User: What surface does this minibinder cover on its target, a DUF6318 domain-containing protein from Rothia?

Target: MKLESYDTSAGTYSPATRTQPAKNVPKPIKPKNMNENSEEGFYSSLAFMAASMQYLMTTGDSQYTEQVKLHPEEKKNYDIMVEQYSVLQTGEVWFEDPKYVITLETSSSNKSGKYYLWPATITVAVGTYLVAAGQVRDMPANERKTSSKVVMRGEYTGGVWELAGIQALSSTVKP

Starting binder: MSEEEERRERRRRMLERMLERMEEKLESFKERRSSGSSSDDAAEDEAEELAELLVLRYRFQQALFREEDDEEEEERRR

Structure prediction before any mutation:
């Protein structure tokens, strides 16, 4: 899935190198339909979440992920993650090329009671190296990307989508 | 306890230990920076701690996701 708009007004994006962290990272823009009570609104909320997670992994800045409503238990784990990624804000540690991609496995979501369920795969990649305090460390080729099967769950309440990811390790989640 | 429940509990405990380990590394990093150590060994130790923290965080991204509970399974079936 793909977010349609980014704010690049801060300057020309400079990808990370072995000696410099990324600069002027494109800032995700909330889609106008993100808060619509529709499948398209659910899709747009997921796209904004993925782009905001990638921004967090690139910069350590949580301001866009904070604009996403998460299930309360996931919010607890999210807050821990934000603190951990905040070390990137020192400019002393970074991944080469973080990617956070949600791939929807079906063309539409399925309504299940008050929930909408969308089977997905979340792929997280970091590039070929990371830098920490001036030291370049190679990522082994087989550790540069991870994928997880997840059911993306949405509940429309209070004018916004509350999002959750349910681990699909069991066979209980049906398309 | 069923076999499935035992697997869920083992996974939960593993994720909790991983999260605790990452918090310990972050606190160690903060303490080293506040101490103002400037030796070459201290700088290399800091780099190793930062790299390990981020690699652990990256490898266990799934710690954000939880298993479906009974209430959610019941709602999905409705």
């Amino acid at each position: 899935m793909k977010l349609e708009s980014y704010d690049t007004s801060a300057g020309t994006y400079s990808p990370a190198t072995r000696t410099q962290p990324a600069k002027n990272v494109p800032k995700p823009i909330k889609p106008k339909n993100m808060n619509e009570n529709s499948e398209e609104g659910f899709y747009s909320s997921l796209a904004f979440m993925a782009a905001s997670m990638q921004y967090l992994m690139t910069t350590g800045d949580s301001q866009y992920t904070e604009q996403v409503k998460l299930h309360p238990e996931e919010k607890k784990n999210y807050d821990i993650m934000v603190e951990q990624y905040s070390v990137l804000q020192t400019g002393e540690v970074w991944f080469e090329d973080p990617k956070y991609v949600i791939t929807l496995e079906t063309s539409s979501s399925n309504k299940s009671g008050k929930y909408y369920l969308w089977p997905a795969t979340i792929t997280v990649a970091v590039g070929t190296y990371l830098v920490a305090a001036g030291q370049v460390r190679d990522m082994p080729a087989n550790e540069r990307k991870t994928s997880s099967k997840v059911v993306m769950r949405g509940e429309y309440t209070g004018g916004v989508w509350e999002l959750a990811g349910i681990q699909a390790l069991s066979s209980t989640v049906k398309p | 306890m069923s076999e499935e429940e035992e697997r869920r509990e083992r996974r939960r405990r593993m994720l909790e230990r991983m999260l605790e380990r990452m918090e310990e590394k972050l606190e160690s990093f903060k303490e080293r920076r506040s101490s103002g150590s400037s030796s070459d060994d201290a700088a290399e130790d800091e780099a190793e701690e930062l790299a390990e923290l981020l690699v652990l965080r990256y490898r266990f991204q799934q710690a954000l996701f939880r298993e479906e509970d009974d209430e959610e399974e019941e709602e999905r079936r409705r």

Advisor: The site spans target helices carrying M81, Q84 and Y85 and strands carrying V93, F95, I122, V124 and L130. Much of it is nonpolar, with charges at E92, R137 and E143. All structures and binding effects here, however plausible, are computed rather than measured.

User: What does the first step, M22A/R66E, do to the binder?

Advisor: It scores below the start, which remains the running best. The swaps shorten a side chain in helix 1 and reverse a loop charge. Neither design is placed reliably on the target, so contacts cannot explain the drop.

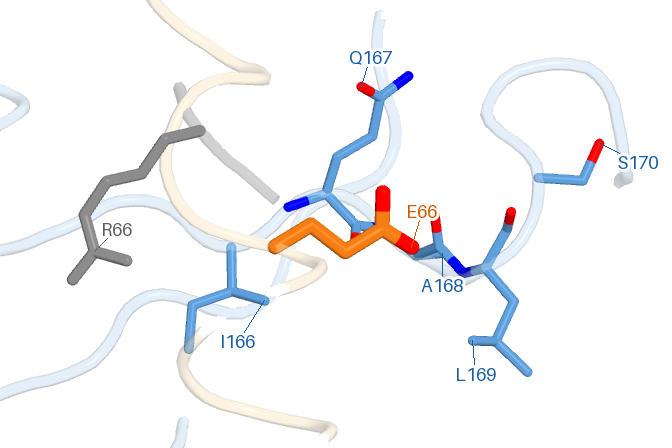
R66E near target I166 to S170, with the old binder laid onto the new pose, the old side chain gray, the new one orange and target residues blue. Only one of the repeated predictions is pictured each time, with dashes for its possible hydrogen bonds; the text goes by what most predictions agree on, which may be fewer bonds.

User: What about R57L/Y58L?

Advisor: This scores far above the start and becomes the running best. Where the placement was uncertain, helix 2 now rests L57 against target M81, Q84 and Y85, and L58 against target F95 and V126. Leucines probably suit these largely nonpolar patches because they can be buried without stripping water from a charge or hydroxyl. Neither swap is tested alone, so the credit belongs to the pair.

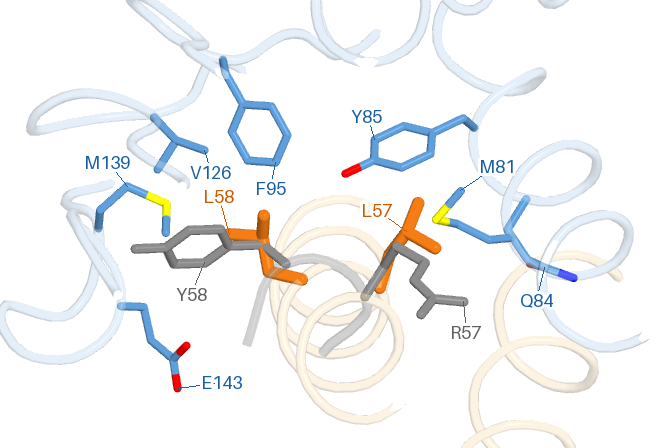
R57L/Y58L with target M81, Q84, Y85, F95 and V126.

User: How does L50V/E72R compare with that?

Advisor: It scores about level, so the running best stands. In helix 2, V50 keeps the leucine's contact with target V93 and adds A132, suggesting that either nonpolar side chain fits. Binder position 72, in helix 3, has no lasting contact with either charge.

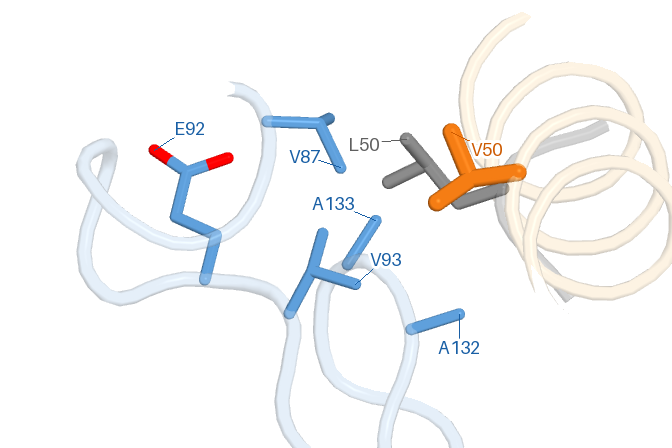
L50V beside target E92, V93 and A132.

User: And A47V/F65G?

Advisor: The pair scores below the running best and is dropped. Binder F65, at the end of helix 2, lies against target I122, V150, G165 and Q167, whereas glycine only grazes that area. Binder position 47 trades target A132 for R137 while keeping Q135. Lost nonpolar packing and glycine's weak helix preference are plausible causes, though the valine may contribute.

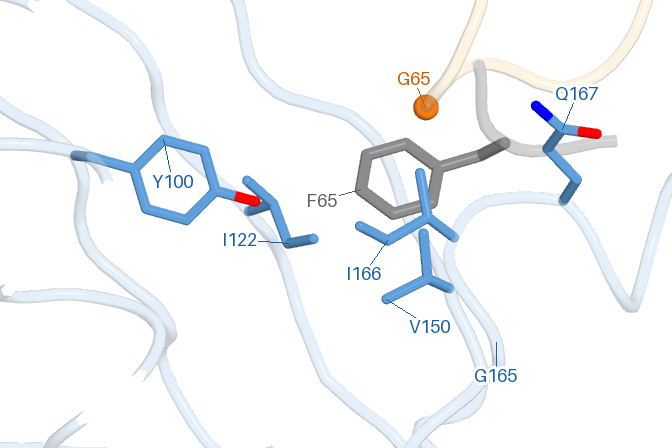
F65G among target I122, V150, G165 and Q167.

User: What comes of A51T/E75A?

Advisor: The result is essentially a tie, and neither swap is kept. Threonine at binder position 51 meets target L130 as alanine does, so a slightly larger side chain seems tolerated. Position 75, in helix 3, holds no steady contact before or after.

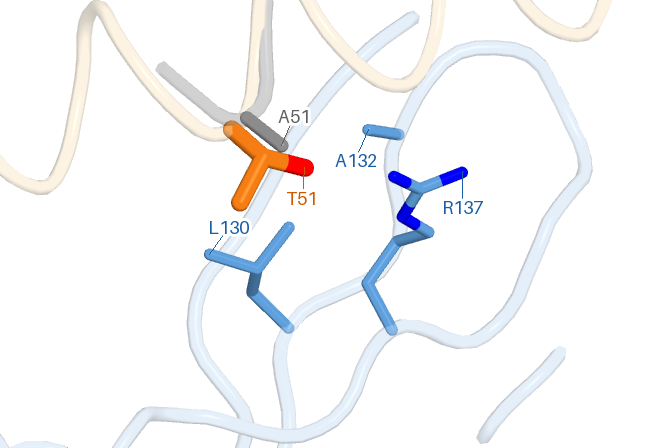
A51T near target L130, A132 and R137.

User: How does A47S/E67P fare?

Advisor: It scores on a par with the running best and is set aside. Binder S47 retains alanine's packing against target A132 and Q135 and adds hydrogen bonds to the A132 backbone and R137. These may merely replace bonds to water. Binder loop position 67 only skims the target in either form.

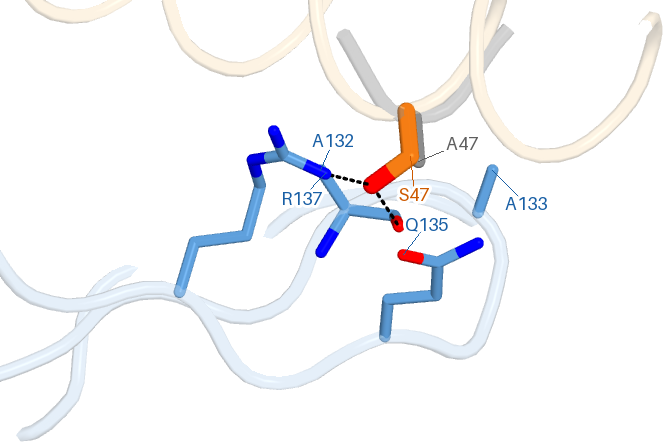
A47S with target A132, Q135 and R137.

User: What happens with V55L/R66K?

Advisor: The score hardly moves, leaving the running best in place. Binder position 55 shifts from target E143 to L130 and M139, a natural match for leucine, but loop position 66 loses its backbone hydrogen bond to target Q167. A gain and a loss may cancel.

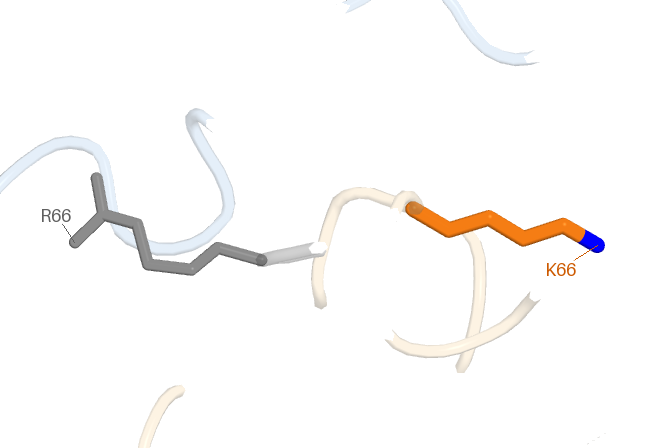
R66K with the old binder laid onto the new pose and no target residue near enough to draw.

User: And M22N/E23H, in helix 1?

Advisor: That design scores below the running best and is discarded. Binder N22 still meets target Q84, as methionine does, and position 23 remains marginal. Binder E27 now sits near target E83, so charge repulsion may matter, as may asparagine's poor fit to helices.

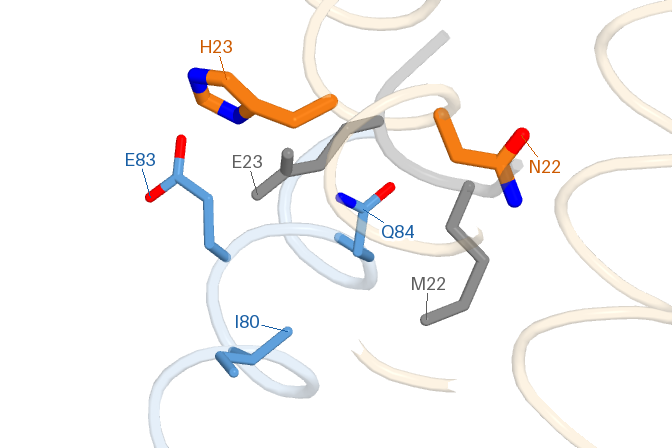
M22N/E23H facing target I80, E83 and Q84.

User: What does R7Y/R59Y do?

Advisor: It scores below the running best, so both arginines stay. Binder R59 forms a salt bridge with target E143, which tyrosine replaces with a hydrogen bond. Binder Y7 reaches target L169 and V173, where arginine has no stable contact. Losing the charge pair may outweigh that new packing.

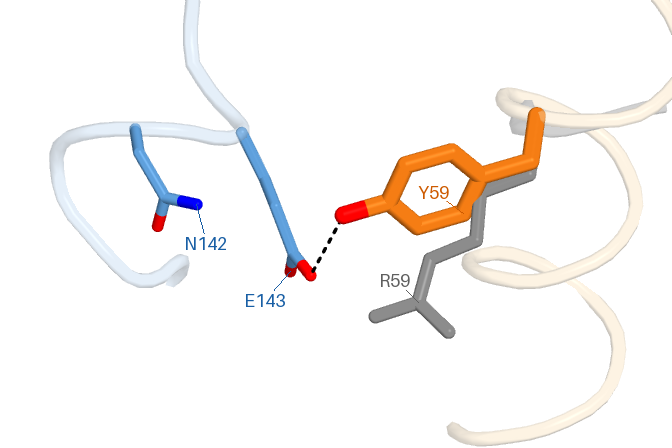
R59Y beside target N142 and E143.

User: How about F29W/A51S?

Advisor: This step scores above the running best and takes its place. In helix 1, F29 lies on target V87 and T90, while the larger tryptophan covers T90 and E92. Binder S51 only brushes target L130, which alanine packs against. Elsewhere, binder E68 gains hydrogen bonds to the backbone of target A168 and S170. The broader ring or these distant bonds could explain the gain, but neither swap is isolated.

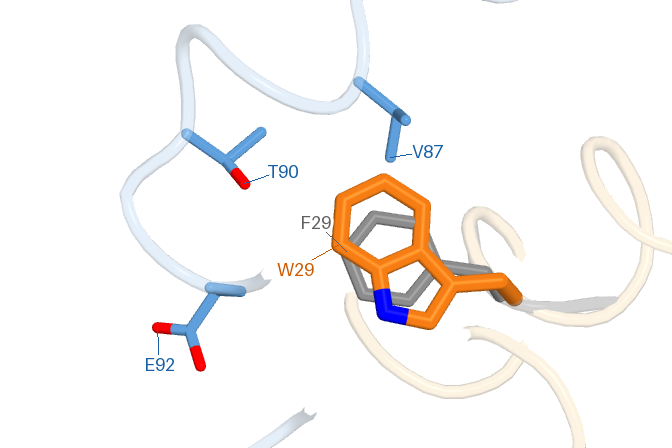
F29W with target V87, T90 and E92.

User: What follows from E44K/A47I?

Advisor: The design scores below the running best and is not kept. Binder E44 hydrogen-bonds to target Q135 and pairs with R137, while lysine, positive like that arginine, does neither. Binder I47 adds target R137 to alanine's contacts. The charge reversal is a likely cause, although binder E68 also loses its hydrogen bonds.

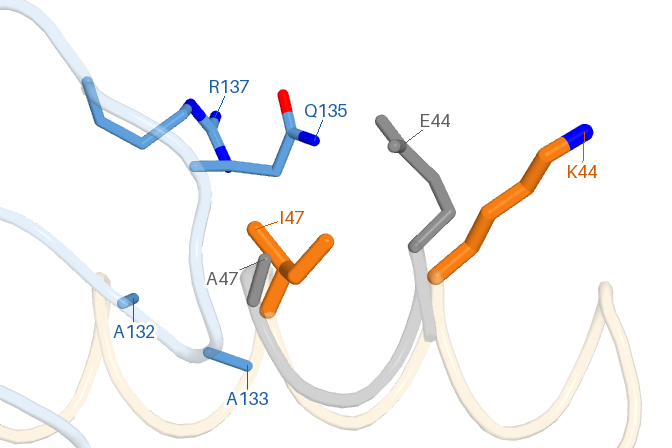
E44K/A47I near target A132, Q135 and R137.

User: And R12Q/L15Q?

Advisor: It also scores below, and the running best holds. In helix 1, position 12 has no lasting contact and position 15 only grazes target N77, before and after. These contacts do not explain the drop, though leucine might support the binder's own fold.

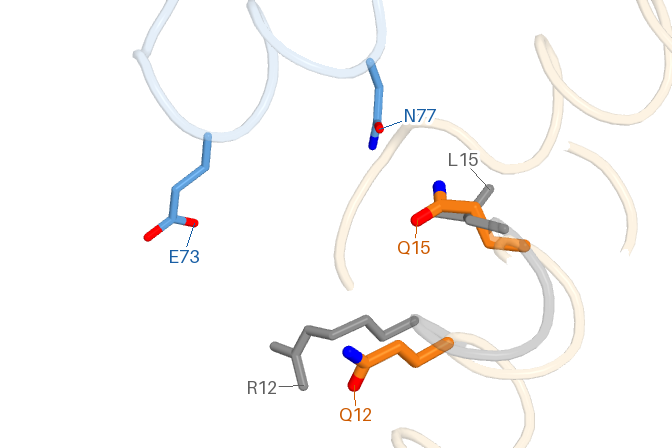
R12Q/L15Q with target E73 and N77.

User: Where does R33K/A47S land?

Advisor: About level with the running best, so it is not carried forward. Binder K33 makes a salt bridge with target E92, where arginine simply packs, and S47 again hydrogen-bonds to target A132 and R137. Binder E68 loses its hold on target A168 to S170, possibly offsetting those additions.

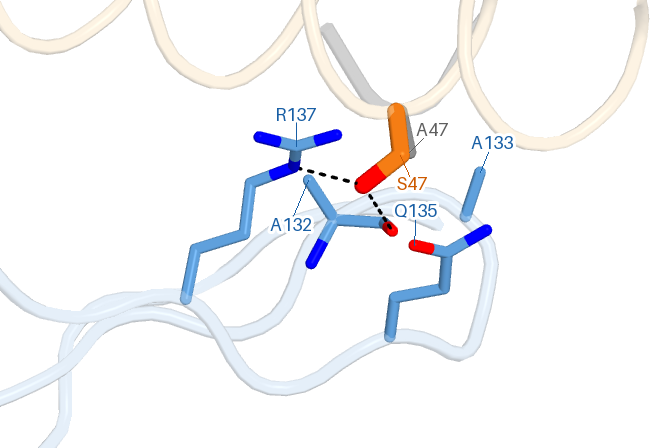
A47S beside target A132, A133, Q135 and R137.

User: What is the effect of L53H/F65M?

Advisor: It scores above the running best and replaces it. Binder H53 keeps leucine's contact with target V87 and adds a hydrogen bond to Q84. Binder M65 keeps target I122 and reaches V124, giving up phenylalanine's other partners. Histidine may suit a partly polar spot, and flexible methionine may settle well against the strand, but their contributions cannot be separated.

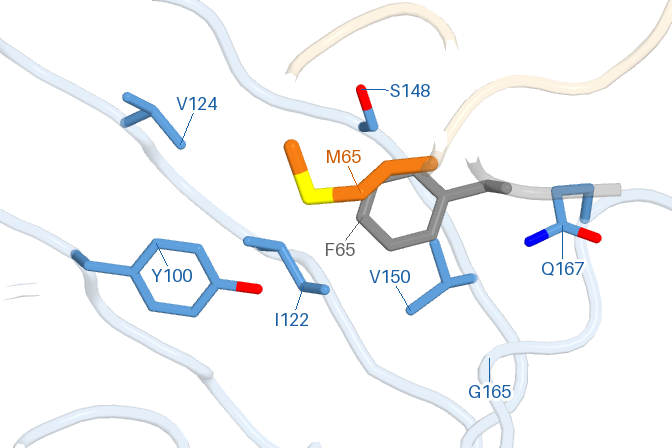
F65M among target I122, V124, S148 and V150.

User: How does S51V/R66L do?

Advisor: It roughly matches the running best, which stays. Binder V51 rests against target L130 and R137, which serine only brushes, while loop position 66 remains peripheral. Position 51 appears to accept several small side chains.

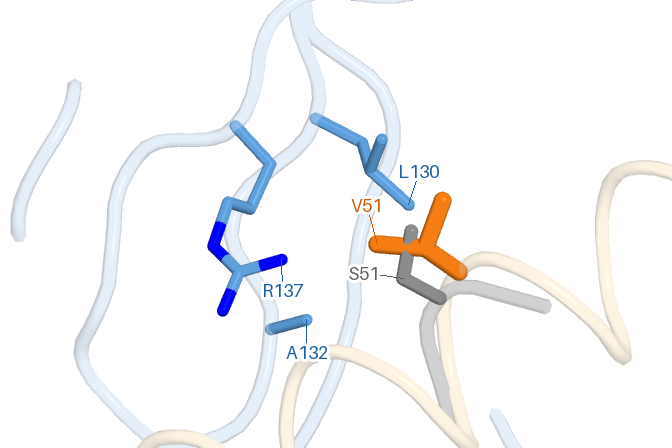
S51V with target L130, A132 and R137.

User: And E48D/V55R?

Advisor: There is no clear change, and the swaps are left behind. The shorter binder D48 preserves the salt bridge to target R137. Binder R55 extends valine's contact with target M139 to L130 and P140 and pairs with E143. Binder L58 and R59 stop packing against that glutamate, so contacts may just be redistributed.

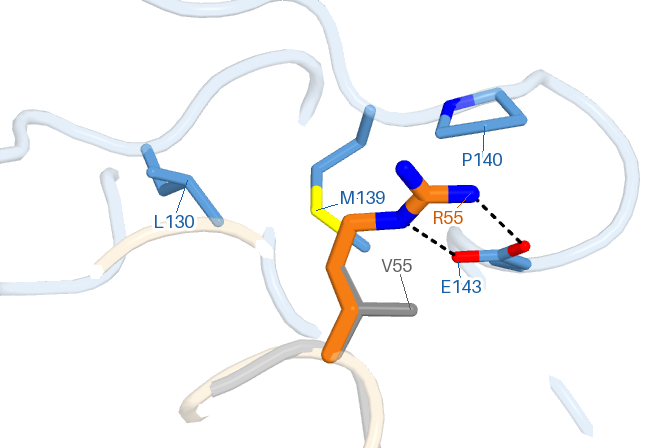
V55R near target L130, M139, P140 and E143.

User: What about R59K/D70Q?

Advisor: It scores about even, leaving the running best unchanged. Binder K59 touches target E143 without arginine's salt bridge, and position 70 begins to graze target Q167. That bridge therefore seems dispensable here, and its loss alone may not explain the earlier R7Y/R59Y result.

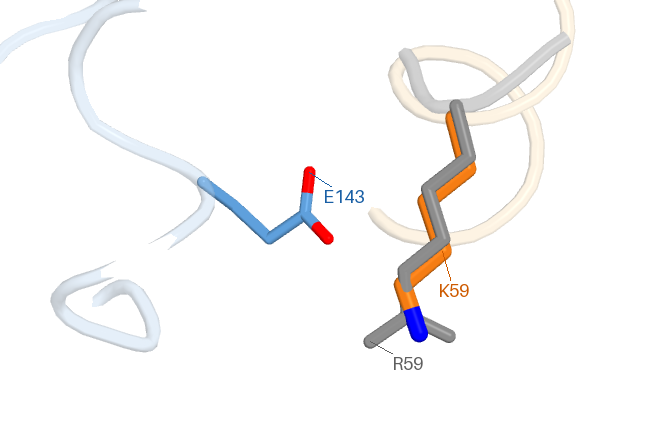
R59K beside target E143.

User: What does A47Q/L58F give?

Advisor: A design that scores below the running best and is dropped. Binder F58 keeps target V126 and trades E143 for V124, A125 and R144. Binder Q47 keeps target Q135 and adds a hydrogen bond to the A133 backbone. Meanwhile, binder E44 loses its salt bridge to target R137, and binder E46 approaches the like-charged target E92. The bulkier side chains may push helix 2 into a less favorable position.

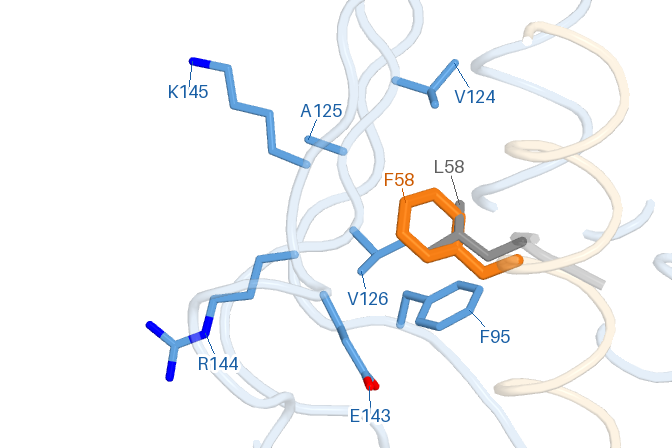
L58F among target F95, V124, V126, E143 and R144.

User: Which design is best overall?

Advisor: The one carrying R57L/Y58L, F29W/A51S and L53H/F65M, which scores far above the start and has a confidently predicted interface.

Final binder: MSEEEERRERRRRMLERMLERMEEKLESWKERRSSGSSSDDAAEDEAEELSEHLVLLLRFQQALMREEDDEEEEERRR

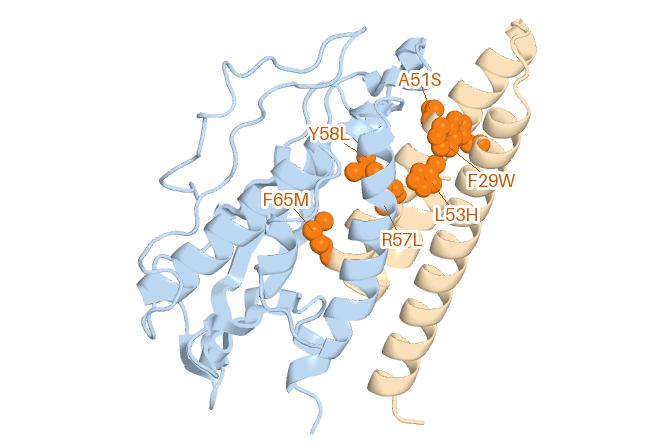
The whole final complex, with the target pale blue, the binder pale orange and side chains that differ from the start as orange spheres.

User: So what does this target want from a binder?

Advisor: The predictions favor a nonpolar face on helix 2, with leucines at 57 and 58 against target M81, Y85 and V126, L50 and L54 over target V93, and methionine at 65 against target I122 and V124. Polar partners surround it: binder H53 and Q61 hydrogen-bond to target Q84 and Y85, acidic residues at 44 and 48 face target R137, and a basic residue at 59 faces target E143. From helix 1, W29 and R33 meet target E92.

The predictions lean against glycine at binder position 65, lysine at 44, aromatic rings at 58 or 59, anything larger than serine at 47, and acids placed near target acids. Each warning comes from paired swaps, so it is tentative. Extra hydrogen bonds or salt bridges do not reliably improve predicted binding.